# Antibody Fv variants against a halobacterial output domain-containing protein

The target was a halobacterial output domain-containing protein from Halobacteria, possibly a single domain of it.

Target sequence: MGPENQEQQLLVEYEIPADESVSMAAVHAVSSLKECEPWELSPLYRTIDPEMLDDLCESQRDGIVKFVYSGFHITVEEGEYLLLRPADHG

Starting Fv, numbered sequentially along each chain: VH: EVQLVQSGAEVKKPGSSVKVSCKASGGTFSLHIFSWVRQAPGQGLEWMGGYNTVDGTANYAQKFQGRVTITADESTSTAYMELSSLRSEDTAVYYCARTSVILSQETGRLTTAFRYWGQGTLVTVSS VL: DIQMTQSPSSLSASVGDRVTITCRASQSIGSSLNWYQQKPGKAPKLLIYDTSRLRSGVPSRFSGSGSGTDFTLTISSLQPEDFATYYCQQFNNYPFTFGQGTKLEIK

The predicted pose of the binder on its target:
């Protein structure tokens, strides 16, 4: 019943810094959760075009944008927050 | 904008039960914990427990174990708290709150906070 | 259970004063401490999380510090709207526990 069980099972909220794009924020949040450096992750562009992701999030600020990156399901809410959880492995 | 709207005030007799609802809107309902915190008149805040929507389990403070049941209905985006065997000392305002697990952009640490609260539900237990 | 003890229980201060409220945990909680503001008849509002992180929209006159067992909330220049009760809350262990509150009255 400890906090670590809560953290492992729950949606993690990341407030996107004003000076970061959604694509930058995704890489930073995932590397933090994996306790590694950003360059240790697979490049985002192998999963999704970062410019297309950023443009989609700007054009759909009232909507929800979802994608999977580096083992995480990521939801972008209102262009201001990332919501992250581990993806299921096959 | 996340909003939590609770059911209305209730007057109950000792020995009965009360079930308070908390309807969430403006955000994702799943993958969160919905906690319940109560406040007796003129007193401080007391965490009662929370419901984890990921695995459908609830965590209760020992003081309330056996009398409180916390559940949720994802199809209606509503969390519930039921308190049984009511006593006069259970008179309080009952708040629901959505527990946030927040990743710090500066430290990379995870934190837990009650960022979103319902308006509160007064439950009065009297003879 | 981790006991959270706030000091003082109440205080009165004038607009413009610097106010400090303290919170002590019965055992070390690292930095796992939040501060809430509650006005009469309203739900608590998160002010500060993880000891020192201001919630978006909270005025910069509020600050938090501390670690281990001793924590402080500081209001650098008190404003009329800061009249409220303030609660600390630990999130290091279940059950989450709150301090008893500090009622701040404005002269």
């Amino acid at each position: 019943m400890g906090p670590e069980n809560q953290e492992q099972q729950l949606l993690v909220e990341y407030e996107i810094p004003a000076d970061e794009s959604v694509s930058m924020a995704a890489v930073h949040a995932v590397s933090s959760l994996k306790e590694c450096e950003p360059w240790e992750l697979s490049p985002l562009y192998r999963t999704i075009d970062p410019e297309m992701l950023d443009d989609l999030c700007e054009s759909q600020r009232d909507g929800i944008v979802k994608f999977v990156y580096s083992g995480f399901h990521i939801t972008v809410e209102e262009g201001e927050y990332l919501l992250l959880r581990p993806a299921d492995h096959g | 904008e996340v909003q939590l709207v609770q059911s209305g005030a209730e007057v109950k007799k000792p020995g009965s039960s009360v079930k308070v609802s908390c309807k969430a809107s403006g955000g994702t309902f799943s993958l969160h914990i919905f906690s319940w915190v109560r406040q007796a008149p003129g007193q401080g805040l007391e965490w009662m427990g929370g419901y984890n929507t990921v695995d459908g389990t609830a965590n209760y403070a020992q003081k309330f174990q056996g009398r409180v049941t916390i559940t949720a209905d994802e199809s209606t985006s509503t969390a519930y708290m039921e308190l049984s065997s009511l006593r006069s000392e259970d008179t309080a305002v009952y708040y629901c709150a959505r527990t946030s697990v927040i990743l710090s952009q500066e430290t990379g640490r995870l934190t837990t906070a009650f960022r979103y609260w319902g308006q509160g539900t007064l439950v009065t237990v009297s003879s | 259970d981790i006991q959270m003890t706030q000091s003082p229980s109440s205080l009165s201060a004038s607009v413009g004063d610097r106010v400090t409220i303290t919170c002590r945990a019965s055992q070390s909680i690292g930095s796992s401490l939040n501060w809430y503001q509650q006005k009469p008849g309203k739900a608590p509002k998160l002010l500060i999380y993880d000891t020192s992180r201001l919630r978006s929209g909270v005025p910069s006159r509020f600050s938090g510090s501390g670690s281990g067992t001793d924590f402080t909330l500081t209001i650098s220049s008190l404003q009329p709207e800061d009249f409220a009760t303030y609660y600390c809350q630990q999130f290091n262990n279940y059950p989450f526990t709150f301090g008893q509150g500090t009622k701040l009255e404005i002269k």

All structures and binding changes described here were predicted by computation, and none was measured.

## Heavy CDR1 and the target segment around Leu11

The first variant carried heavy S30G. In the starting design, heavy Ser30 only grazed target Leu11. Introducing S30G into the binder left its predicted affinity about where it had been.

Glycine made no lasting contact with the target. The serine side chain had probably contributed little, so there was little to lose by removing it. The starting design remained the running best.

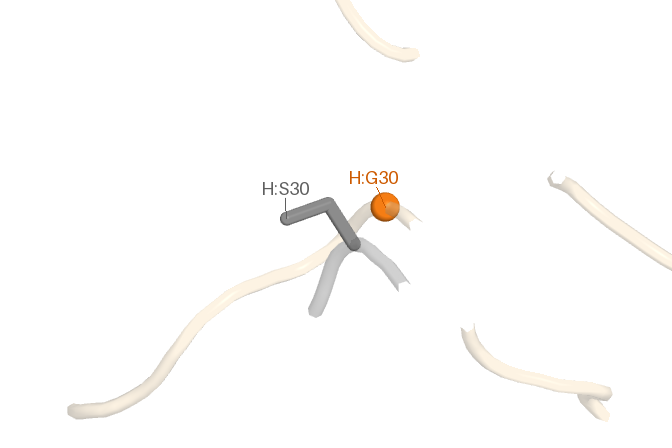
Heavy S30G, with the old side chain in gray and the new residue in orange; target residues, blue in the close-ups, were too distant to be drawn here. Only one of the repeated predictions is pictured each time, with dashes for its possible hydrogen bonds; the text follows the consensus of the predictions, so the two can differ.

Heavy L31N changed the neighboring position. Heavy Leu31 formed a main-chain hydrogen bond with the backbone of target Leu11 and rested against target Leu11 and Arg85. The predicted effect of L31N on binding: a probable improvement.

Asn31 kept both the backbone bond and the packing with target Leu11, and added a hydrogen bond to the backbone of target Gln9, while the Arg85 contact dropped away. Elsewhere, heavy Val2 gained contacts with target Glu77 and Glu78, and heavy Val101 lost touch with target Leu10. The likely advantage was that an amide side chain could satisfy exposed backbone groups, which leucine could not. L31N was carried forward.

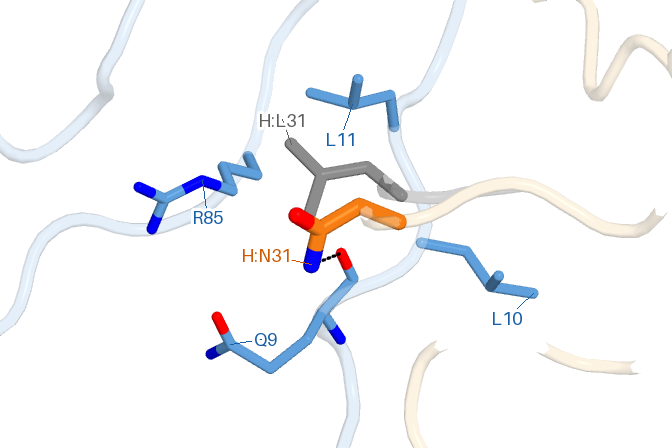
Heavy L31N beside target Gln9, Leu10, Leu11 and Arg85.

Heavy I33A shortened a side chain that lay against target Leu10. When I33A was introduced into the running best, modelled binding held steady.

Ala33 still reached target Leu10, and heavy Val101 regained its contact with that leucine, although heavy Asn31 lost its bond to target Gln9. The full bulk of isoleucine seemed unnecessary, perhaps because neighboring residues could share the job of covering Leu10. The substitution was not kept.

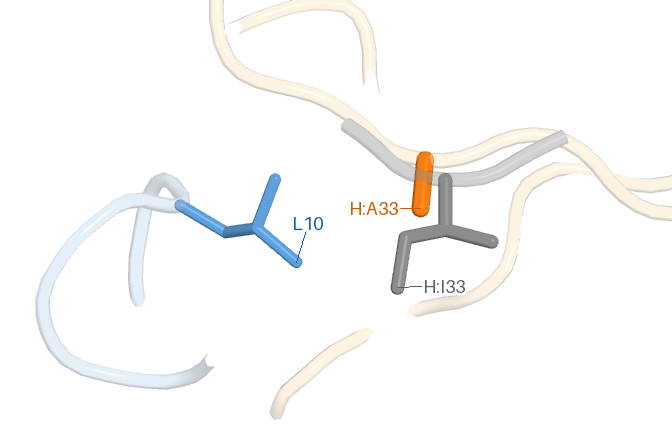
Heavy I33A beside target Leu10.

Heavy H32Y exchanged one aromatic ring for another. Heavy His32 had leaned on target Leu11. A quick pass on H32Y suggested that it helped predicted binding.

Tyr32 stayed against target Leu11 and also reached target Glu13, both packing against it and forming a hydrogen bond. Heavy Thr28 settled onto target Leu11, and heavy Glu1 gained a backbone hydrogen bond to target Glu78. Tyrosine plausibly suited this mixed surface because it offered a ring to the leucine and, farther out, a hydroxyl to the carboxylate. H32Y joined L31N in the running best.

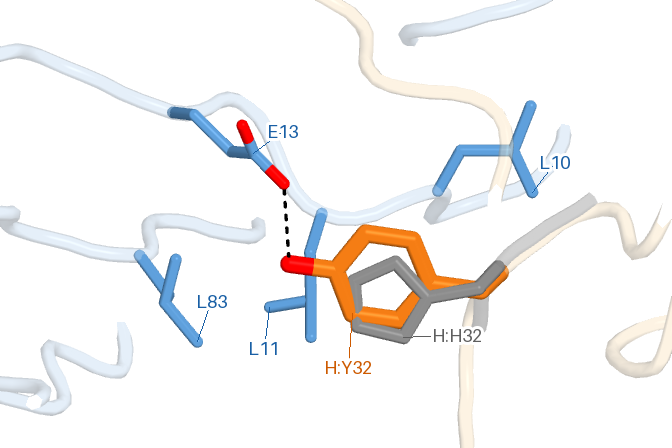
Heavy H32Y with target Leu10, Leu11, Glu13 and Leu83.

## The polar network around target Glu13

Heavy R98N altered the base of CDR3, where heavy Arg98 formed salt bridges with target Glu13 and Glu77. Introduced into this binder, R98N was a large setback for predicted binding.

Asn98 had no stable contact with the target. The backbone bonds from heavy Glu1 and Val2 to target Glu78 also disappeared, and heavy Glu1 sat near the like charge of that glutamate. New packing on target Leu10 by heavy Asn31 and Val101 did not compensate. This acidic patch apparently needed the reach and positive charge of arginine, and asparagine supplied neither. Arg98 stayed.

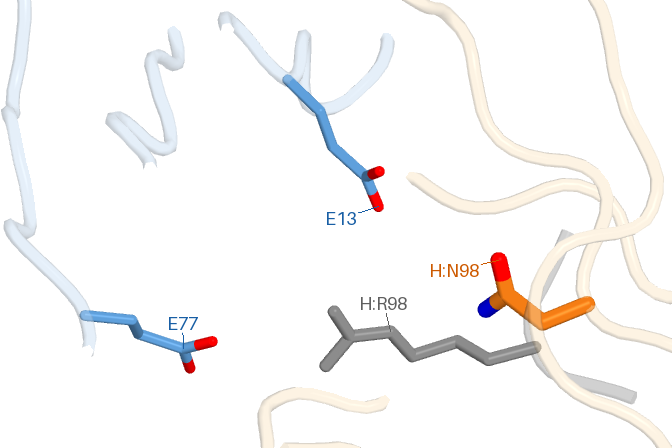
Heavy R98N with target Glu13 and Glu77.

Heavy Y32I put a branched aliphatic residue in place of the CDR1 tyrosine, which touched target Leu11 and Glu13 and hydrogen-bonded to the latter. As a result of Y32I, computed affinity decreased.

Ile32 kept the contact with target Leu11 but did not engage Glu13. Backbone bonds from heavy Val2 to target Glu78 and from heavy Thr28 to target Glu77 were lost too, although some packing appeared elsewhere. Histidine and isoleucine had each touched Leu11 alone and each fared worse than tyrosine, which pointed to the Glu13 interaction as its advantage. Tyr32 was retained.

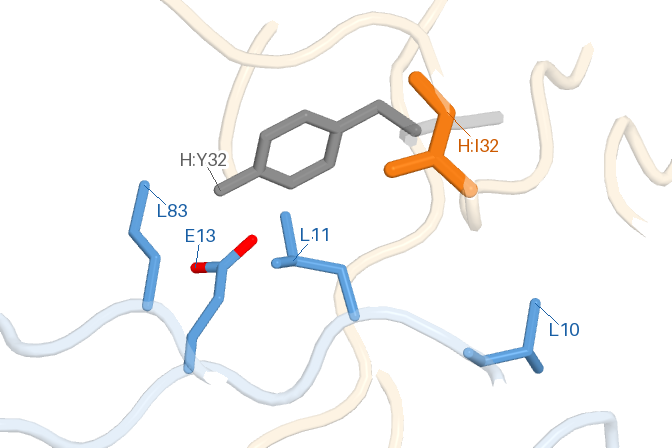
Heavy Y32I with target Leu10, Leu11, Glu13 and Leu83.

Heavy S100N enlarged a polar residue in CDR3. Heavy Ser100 was another hydrogen-bond partner of target Glu13. Introducing S100N lowered the binder's expected affinity for the target.

Asn100 still bonded to target Glu13 and now pressed against it as well. However, heavy Tyr32 lost its own packing on that glutamate, and heavy Val2 and Thr28 lost their backbone bonds to target Glu78 and Glu77, respectively. The larger amide may have crowded a site where the small hydroxyl left room for its neighbors. The running best kept Ser100.

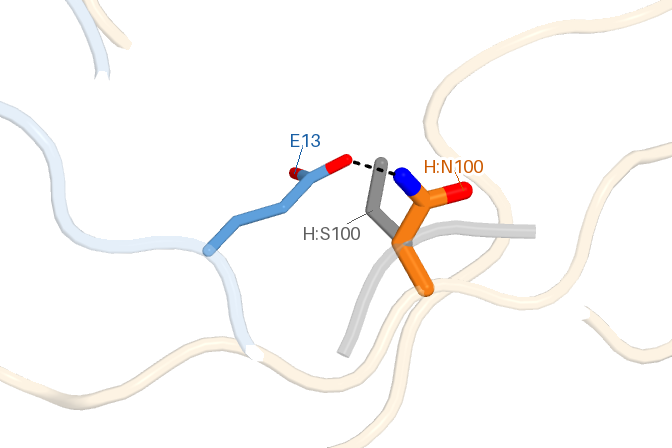
Heavy S100N beside target Glu13.

## The heavy CDR3 loop and the adjacent light chain

Heavy L110F placed an aromatic ring in CDR3, where heavy Leu110 made a nonpolar contact with target Val12. The computed verdict on L110F: a probable impairment of binding.

Phe110 touched more of the target, reaching Glu4, Asn5 and Leu33 in addition to Val12. Hydrogen bonds appeared from heavy Tyr116 to target Glu78 and from light Tyr49 to target Glu15, while heavy Glu1 lost its bond to target Glu78. The contacts did not readily explain the decline, though a rigid ring may have fitted less comfortably than leucine. The variant was set aside.

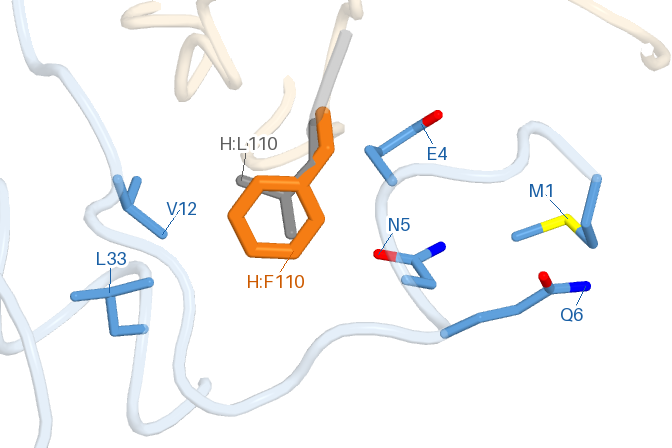
Heavy L110F among target Met1, Glu4, Asn5, Gln6, Val12 and Leu33.

Light Y49F removed the hydroxyl from a framework tyrosine that had no persistent target contact in the running best. When Y49F was introduced, predicted binding was essentially unchanged.

Light Phe49 did not engage the target either. The hydroxyl was probably dispensable in this setting, and its removal offered no evident benefit. Light Tyr49 was left in place.

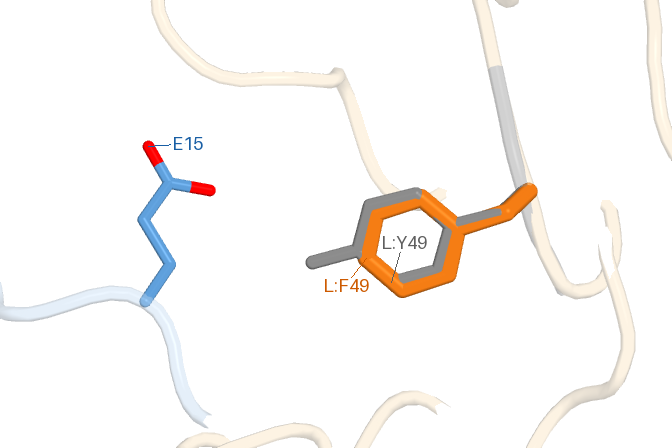
Light Y49F near target Glu15.

Heavy L103R brought a positive charge into CDR3. Heavy Leu103 paired through its backbone with that of target Glu13, and its side chain nestled among target Tyr14 on the strand and Ala29, Ser32 and Leu33 on a helix. On a quick pass, L103R seemed to hurt modelled binding severely.

Arg103 preserved the backbone bond and lay along target Val12 and Tyr14, but it no longer touched the helix. Heavy Leu110 also came off target Val12, and light Ser56 lost a hydrogen bond to target Glu15. The largely nonpolar recess between strand and helix probably could not accommodate a long, charged side chain, however acidic the target was overall. Leu103 was kept.

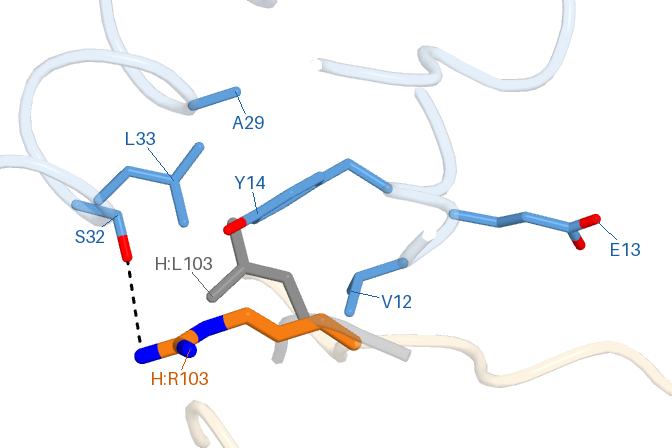
Heavy L103R with target Val12, Glu13, Tyr14, Ala29, Ser32 and Leu33.

Heavy V101I lengthened a CDR3 side chain by one carbon. In the running best, the only steady contact of heavy Val101 was a main-chain hydrogen bond with the backbone of target Glu13. Introduced into this binder, V101I was an improvement for predicted binding.

Ile101 held that bond and added packing against target Leu10 and Val12, with no contacts changing elsewhere. Valine and isoleucine are both beta-branched and suit an extended backbone, so the extra carbon likely reached the nonpolar surface without disturbing the backbone pairing. V101I was carried forward with L31N and H32Y.

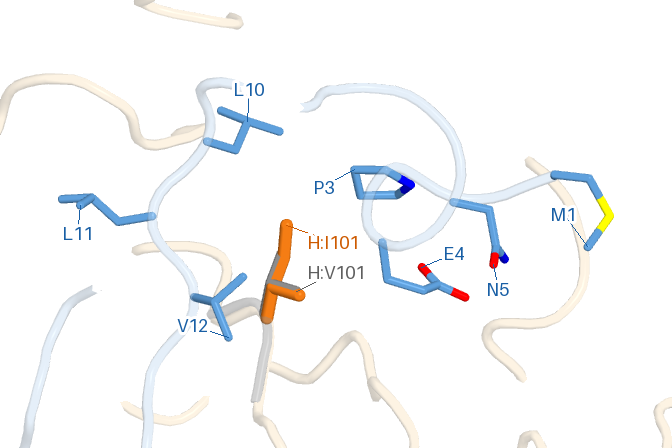
Heavy V101I with nearby target residues, including Pro3, Leu10, Leu11 and Val12.

Heavy L110Y was made on this updated running best, in which heavy Leu110 still sat against target Val12. As a result of L110Y, predicted affinity fell.

Tyr110 contacted target Val12 and Leu33, but heavy Leu103 drew away from target Ala29 and Ser32, and heavy Gln105 left target Pro17. Gains elsewhere, including hydrogen bonds from heavy Gln105 to target Tyr14 and from light Tyr49 to target Glu15, were not enough. Both aromatic residues tried here reached Leu33 and both did worse than leucine, suggesting that a ring was too bulky beside the Leu103 site. Leu110 remained.

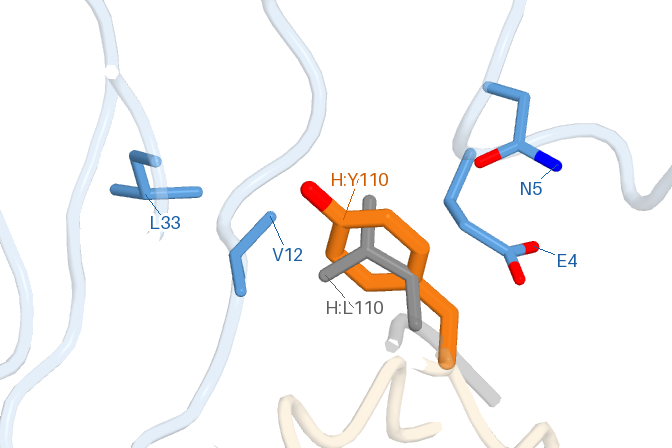
Heavy L110Y with target Glu4, Asn5, Val12 and Leu33.

Heavy I101S put a small polar residue where heavy Ile101 covered target Leu10 and Val12 and paired with the backbone of target Glu13. Introducing I101S into the binder reduced its computed affinity.

Ser101 retained only the backbone bond. Farther away, target Glu77 lost its hydrogen bonds with heavy Thr28 and its salt bridge with heavy Arg98. Valine, isoleucine and serine all supported the backbone pairing, so the advantage of isoleucine most likely came from nonpolar packing. The running best kept Ile101.

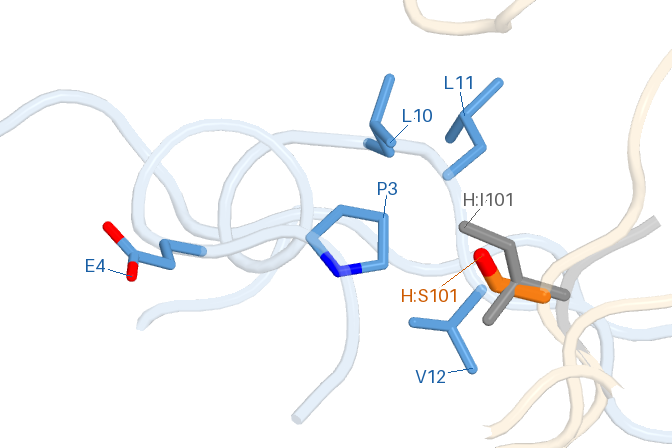
Heavy I101S with target Pro3, Glu4, Leu10, Leu11 and Val12.

## The rim near target Glu78 and Tyr81

Heavy Y116L replaced the tyrosine at the end of CDR3, which only brushed target Glu78 and Tyr81. The predicted effect of Y116L on binding: a probable wash.

Leu116 made no sustained contact with the target. Heavy Thr28 lost its packing on target Leu11 and heavy Arg115 lost a hydrogen bond to target Tyr81, apparently at little cost. The ring seemed to contribute little at this edge of the site. The substitution was not adopted.

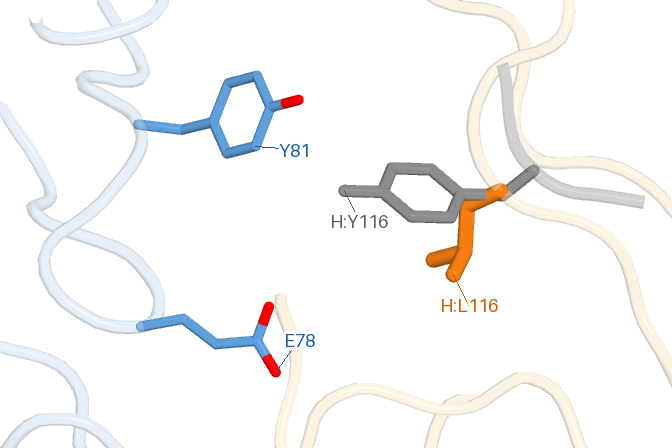
Heavy Y116L near target Glu78 and Tyr81.

Heavy Y116H put a smaller, polar ring in place of the same tyrosine, with its glancing approach to target Glu78 and Tyr81. When Y116H was introduced into the running best, modelled binding stayed about level.

His116 found no regular partner on the target. With tyrosine, leucine and histidine performing alike, the position probably lay outside the part of the interface that mattered. Tyr116 stayed.

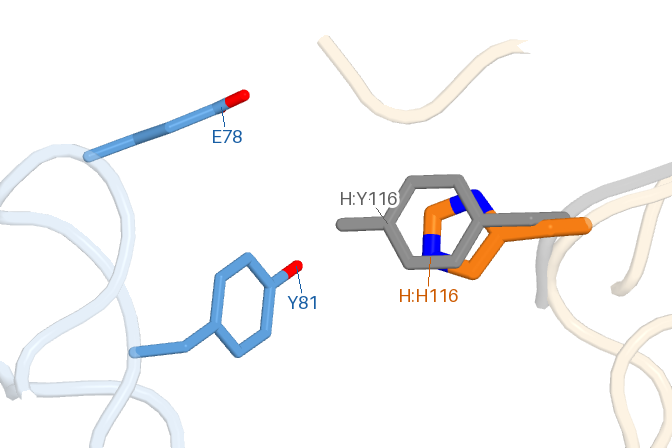
Heavy Y116H near target Glu78 and Tyr81.

## The whole interface

The best design overall carried heavy L31N, H32Y and V101I with an unchanged light chain, and it was predicted to bind far better than the starting Fv.

Final Fv: VH: EVQLVQSGAEVKKPGSSVKVSCKASGGTFSNYIFSWVRQAPGQGLEWMGGYNTVDGTANYAQKFQGRVTITADESTSTAYMELSSLRSEDTAVYYCARTSIILSQETGRLTTAFRYWGQGTLVTVSS VL: DIQMTQSPSSLSASVGDRVTITCRASQSIGSSLNWYQQKPGKAPKLLIYDTSRLRSGVPSRFSGSGSGTDFTLTISSLQPEDFATYYCQQFNNYPFTFGQGTKLEIK

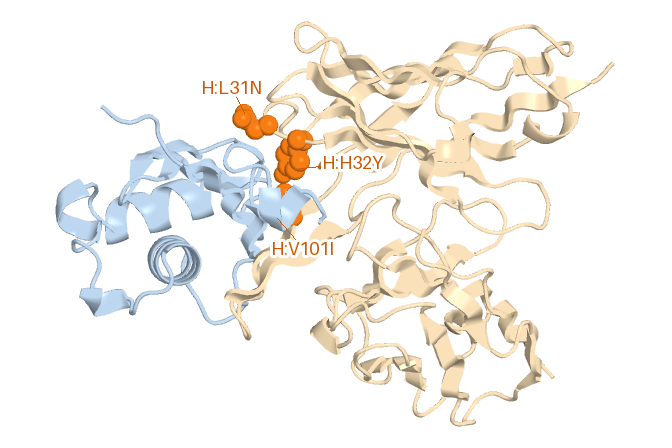
The final complex, with the target in pale blue, the binder in pale orange and the side chains from heavy L31N, H32Y and V101I as orange spheres.

The predictions favored a heavy chain that paired with the target's backbone, through position 31 at target Leu11 and positions 101 and 103 at target Glu13. Those bonds survived in better and worse variants alike, so the side chains appeared to make the difference. On the polar side, the preferred set was an amide at heavy 31 for the backbone of target Gln9, tyrosine at heavy 32 to span target Leu11 and Glu13, a small hydroxyl at heavy 100, and arginine at heavy 98 between target Glu13 and Glu77. Heavy Arg115 also formed a salt bridge with target Glu13, but it was never varied.

On the nonpolar side, the predictions favored aliphatic residues of matching size: isoleucine at heavy 101 over target Leu10 and Val12, leucine at heavy 103 between target Tyr14 and the helix, and leucine at heavy 110 against target Val12. Heavy 30, 33 and 116 and light 49 tolerated the substitutions tried but gained nothing from them.

The changes most strongly disfavored were replacing the arginine at heavy 98 with a short neutral residue and placing a charged one at heavy 103. The predictions also argued against an aliphatic residue at heavy 32, a larger amide at heavy 100, a small polar residue at heavy 101 and aromatic rings at heavy 110, even though those rings touched more of the target.